Engineer: The target is a thioredoxin-like fold domain-containing protein from Cyanophyceae, or possibly one domain of it: MDTLNIEIIGLNTESRRLLENNVCTAVAKLGVPAKVNCNSDLGEINRRRLRCTPALIVNGQIICQGKILASKQIQSLLLESIG

The binder is a nanobody, numbered sequentially along its chain, and starts as: QVQLQESGGGLVQAGGSLRLSCAASGGTSNIALMAWFRQAPGKAREFAAGILIRSGGTDYEDSVKGRFTISRDNAKNTMYLQMNSLKPEDTAVYYCAAQERTRSGGSYELSPLGYWGKGTQVTVSS

Where does it sit?

Analyst: Against a target helix that includes C24, T25, A28 and K29, and the neighboring strand from A34 to C38. The binder's CDR3 runs along that strand, while its D59 and D62 form salt bridges with target K29 and K72. Every structure and effect on binding here is computed, not measured.

Engineer: What does L to I at position 33, in CDR1, do?

Analyst: It ranks lower. Binder L33 rests against target T25 and A28, but with isoleucine the complex cannot be placed reliably. Branching nearer the backbone may fit the helix less well. The starting design stays.

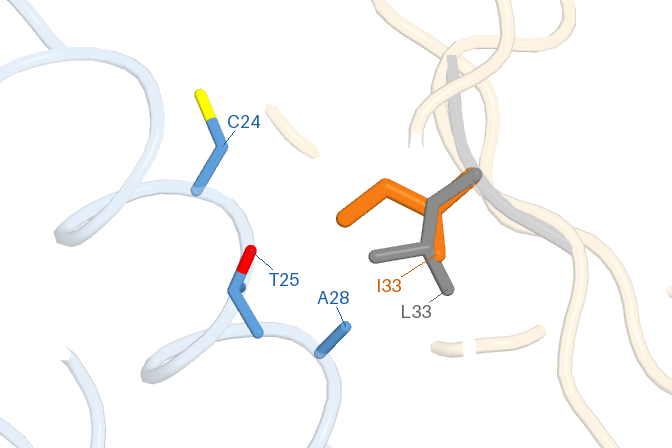
L to I at binder position 33 beside target C24, T25 and A28, with the old side chain gray, the new one orange and the target blue. Each close-up shows one of several predicted models, with close polar atoms joined by dashes; some don't hold up in repeat predictions, and the text doesn't count them.

Engineer: And A to N at position 32, also in CDR1?

Analyst: Predicted binding is far stronger, making this the current lead. Both side chains only graze target C24. Elsewhere, binder Q99 gains a hydrogen bond to the C24 backbone, Y108 gains one to target E20, and L110 settles against target A34, though L52 leaves C24. The asparagine may act indirectly, by repositioning CDR3.

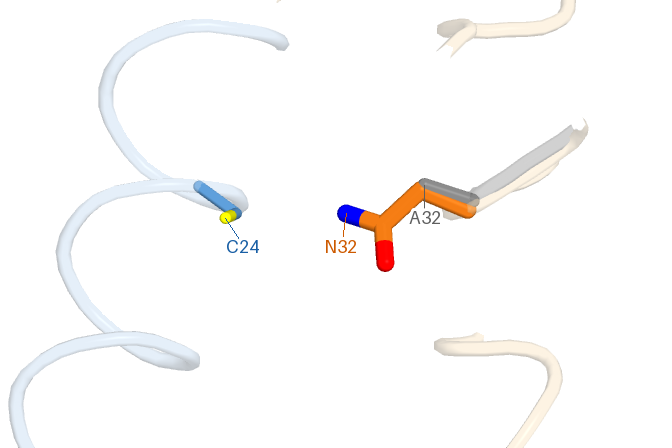
A to N at binder position 32, near target C24.

Engineer: In CDR3, what about Y to N at position 108?

Analyst: It ranks far lower. Binder Y108 hydrogen-bonds to target E20, pairs backbones with V36, and lies against V36 and C38. Asparagine gives no dependable pose; it is polar but probably too short to do the ring's work.

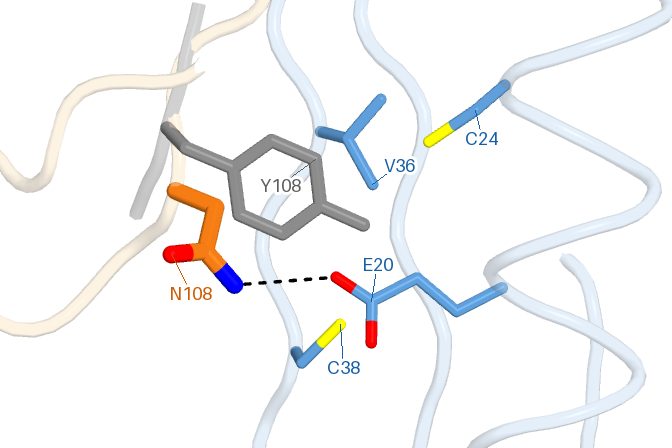
Y to N at binder position 108, with target E20, C24, V36 and C38.

Engineer: Take three CDR3 changes: L to I at position 110, P to V at 112 and L to F at 113.

Analyst: That variant is a much poorer predicted binder, with an uncertain placement. In the current lead, L110 nestles among target C24, V27, A34 and V36, P112 meets P33, and L113 meets G31. All the replacements are hydrophobic, so shape may matter, but no single change can be blamed.

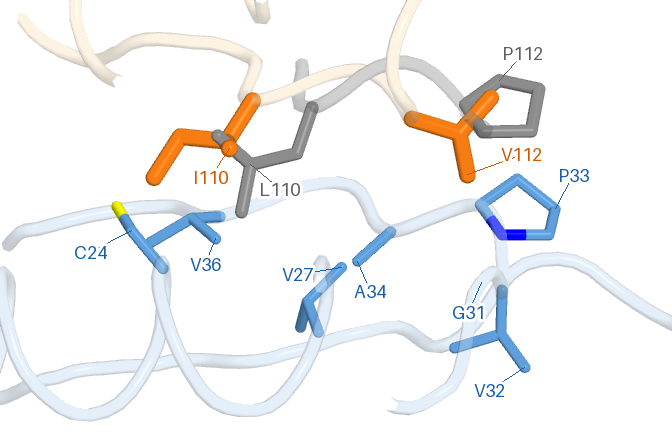
L to I at binder position 110 and P to V at 112, with target C24, V27 and the stretch around P33.

Engineer: How does E to V at position 109 fare?

Analyst: It ranks about level, so the current lead keeps glutamate. Binder E109 leans on target K35, whereas valine just brushes A34 and K35. The negative charge seems dispensable, even beside a lysine.

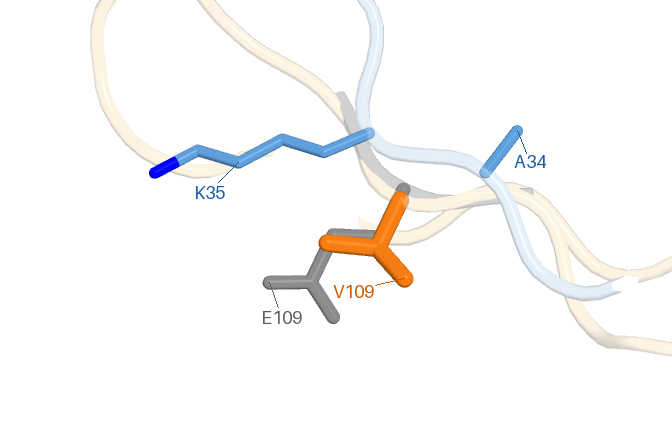
E to V at binder position 109, beside target A34 and K35.

Engineer: Suppose we have Y to K at position 108.

Analyst: Predicted binding is much weaker, and no reliable pose emerges. Lysine could in principle pair with target E20, but a flexible, charged chain is probably a poor substitute for a ring against V36 and C38.

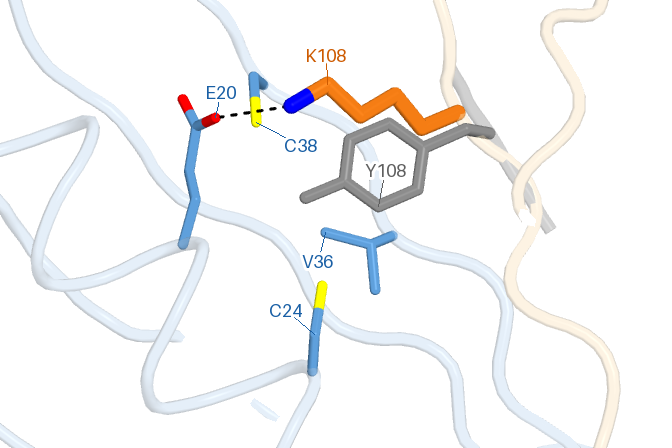
Y to K at binder position 108, with target E20, C24, V36 and C38.

Engineer: What happens with L to G at position 110?

Analyst: The variant ranks far lower, and its position on the target is unclear. Glycine removes the side chain that fills the hydrophobic patch between the target's helix and strand. It may also loosen the backbone that bonds to target A34.

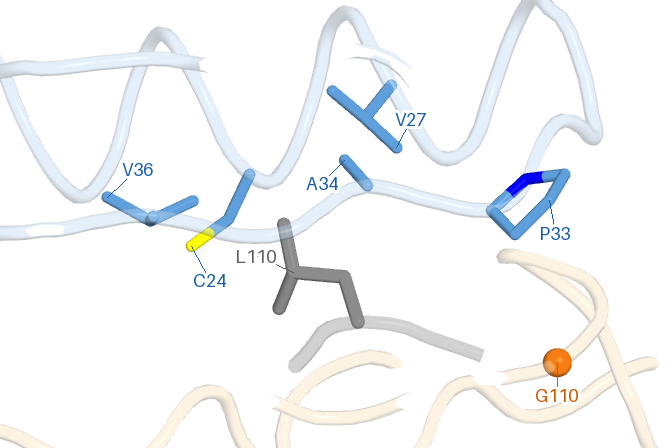
L to G at binder position 110, overlaid on the earlier design's pose, with target C24, V27, P33, A34 and V36.

Engineer: And Y to L at position 108?

Analyst: It is a far poorer predicted binder, without a trustworthy pose. Leucine could offer target V36 and C38 a greasy surface, but lacks both the flat ring and a hydroxyl for E20. Hydrophobicity alone appears insufficient.

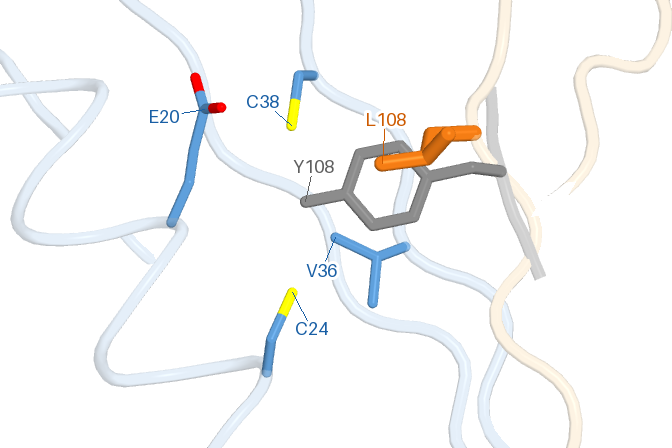
Y to L at binder position 108, with target E20, C24, V36 and C38.

Engineer: Now combine L to I at position 33, L to V at 110 and L to N at 113.

Analyst: Predicted binding is far weaker. Here binder I33 does reach target T25 and A28, plus C24. V110 keeps its backbone bond and contact with target A34 but loses C24, V27 and V36, and N113 lets go of G31. Thinner hydrophobic contact is a plausible cause, though these changes cannot be separated.

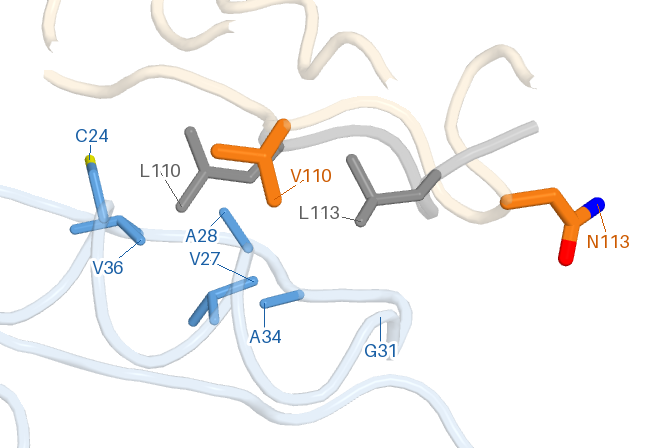
L to V at binder position 110 and L to N at 113, with target C24, V27, A28, G31, A34 and V36.

Engineer: What about G to P at position 106, Y to A at 108 and L to I at 110?

Analyst: Together they rank much lower, leaving the pose unresolved. Binder G106 makes a backbone hydrogen bond to target N37, which proline could disturb. Alanine also removes the tyrosine ring, and isoleucine reshapes the side chain facing target V27. Any of these could contribute.

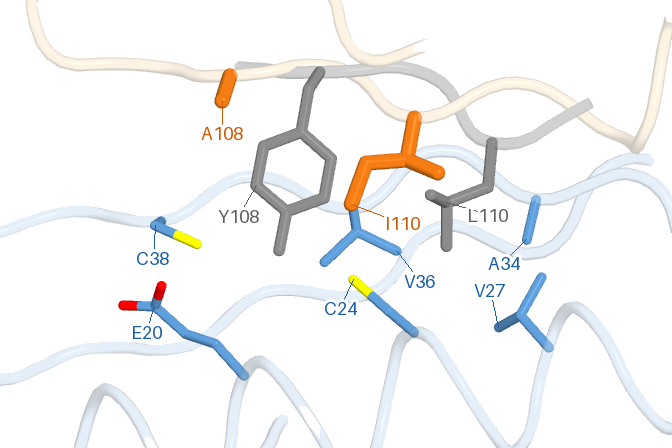
L to I at binder position 110 and Y to A at 108, with target E20, C24, V27, A34, V36 and C38.

Engineer: How about Y to G at position 108?

Analyst: Again predicted binding is far weaker, with no settled placement. Glycine could still pair backbones with target V36, so that pairing probably needs support from the tyrosine side chain.

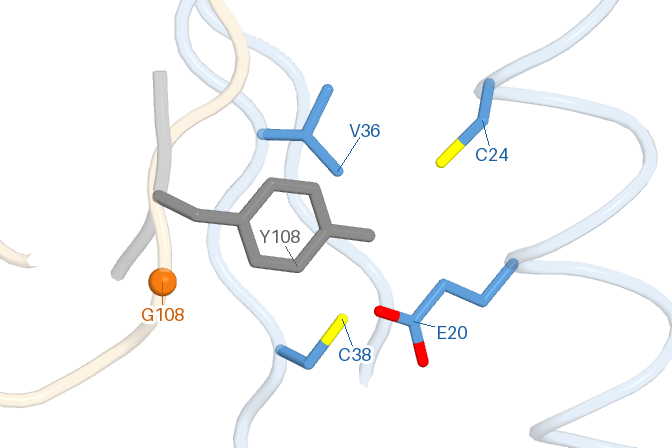
Y to G at binder position 108, with target E20, C24, V36 and C38.

Engineer: Consider G to S at position 57 in CDR2, with G to D at 106 and S to Y at 107.

Analyst: This is a better predicted binder, and all three changes enter the current lead. Position 57 has no consistent target contact before or after. Binder D106 retains the backbone bond to target N37, and Y107 lies against K35 and N37 as serine does. A broader ring or stiffer loops might help, but the contacts leave the gain unexplained.

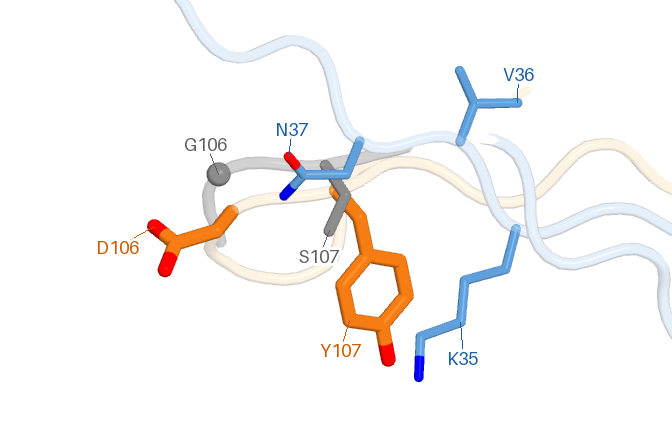
S to Y at binder position 107 and G to D at 106, along target K35, V36 and N37.

Engineer: What does S to G at position 111 do?

Analyst: It ranks lower. Either residue only skims target V32 and P33, but neighboring binder L110 loses its nonpolar contact with target A34. Extra flexibility may unsettle that leucine.

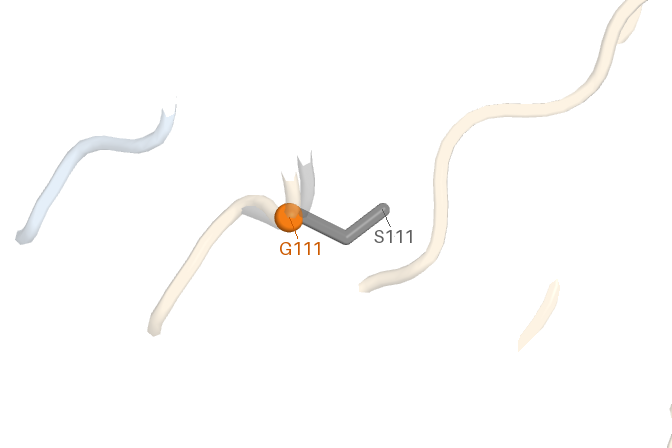
S to G at binder position 111, with no target residue close enough to draw.

Engineer: And R to M at position 101, in CDR3?

Analyst: Predicted binding is stronger, and this becomes the current lead. The arginine's salt bridge with target E20 disappears, and methionine merely grazes C24. Binder D106 trades its bond to target N37 for backbone pairing and contact with C38, and E109 gains contact with K35. Y108 sits less snugly against E20 and C24 but keeps its hydrogen bond. Better seating along the strand may outweigh the lost charge pair.

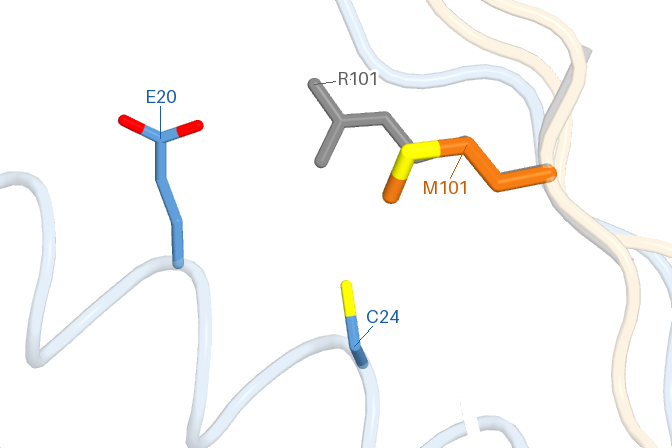
R to M at binder position 101, near target E20 and C24.

Engineer: What about Q to M at position 99?

Analyst: That ranks far lower. Methionine touches target C24 and keeps contact with A28, but cannot reproduce glutamine's hydrogen bond to the C24 backbone. Binder L113 also slips off target G31. The amide probably helps anchor the loop.

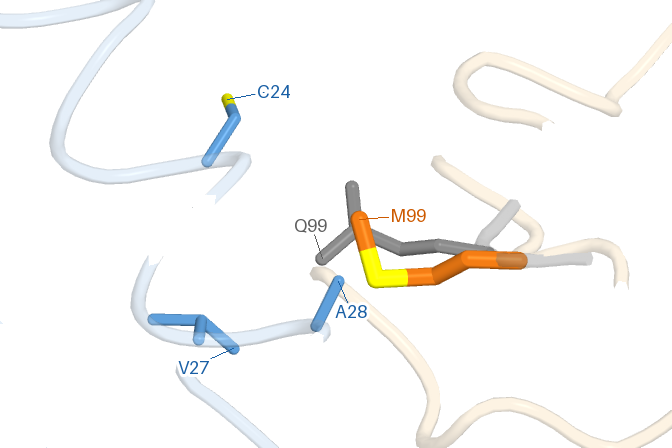
Q to M at binder position 99, with target C24, V27 and A28.

Engineer: Take L to Q at position 33, Y to L at 107 and Y to T at 108.

Analyst: The variant is a much poorer predicted binder and has no credible pose. It puts a polar group where L33 meets target T25 and A28, and removes the rings facing K35 and V36. Losing Y108 could suffice, given the single changes there, but its share is unknown.

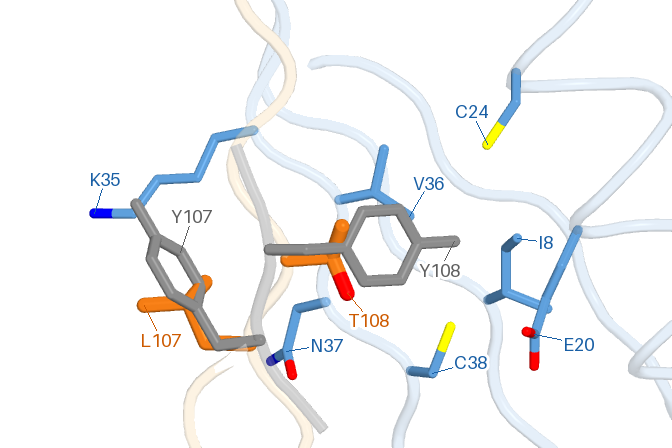
Y to T at binder position 108 and Y to L at 107, with target I8, E20, C24 and K35 through C38.

Engineer: Which design comes out best overall?

Analyst: The one carrying N32, S57, M101, D106 and Y107. It ranks far higher than the start, and its interface is predicted with confidence: QVQLQESGGGLVQAGGSLRLSCAASGGTSNINLMAWFRQAPGKAREFAAGILIRSGSTDYEDSVKGRFTISRDNAKNTMYLQMNSLKPEDTAVYYCAAQEMTRSGDYYELSPLGYWGKGTQVTVSS

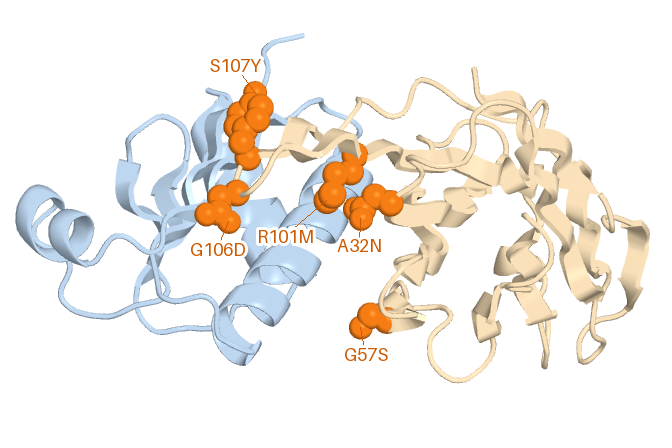
The final complex, with the target pale blue, the binder pale orange and side chains that differ from the start as orange spheres.

Engineer: So what does this target want from a binder?

Analyst: The predictions favor a CDR3 whose backbone pairs with target A34, V36 and C38. On the binder, they favor tyrosine at 108, spanning target E20 and the strand; leucine at 110, filling the patch by C24 and V27; and glutamine at 99, bonding to the helix backbone. Leucine at 33 covers target T25 and A28, with asparagine preferred beside it at 32. Binder D59 and D62 keep their salt bridges, though no variant tests them.

Charge pairing is not always rewarded: methionine outranks arginine at 101, and 109 tolerates valine. D106 and Y107 are supported only as a group with S57. The predictions argue against replacing Y108, putting glycine at 110 or 111, or assuming that a side chain of similar size will do at 33 or 99.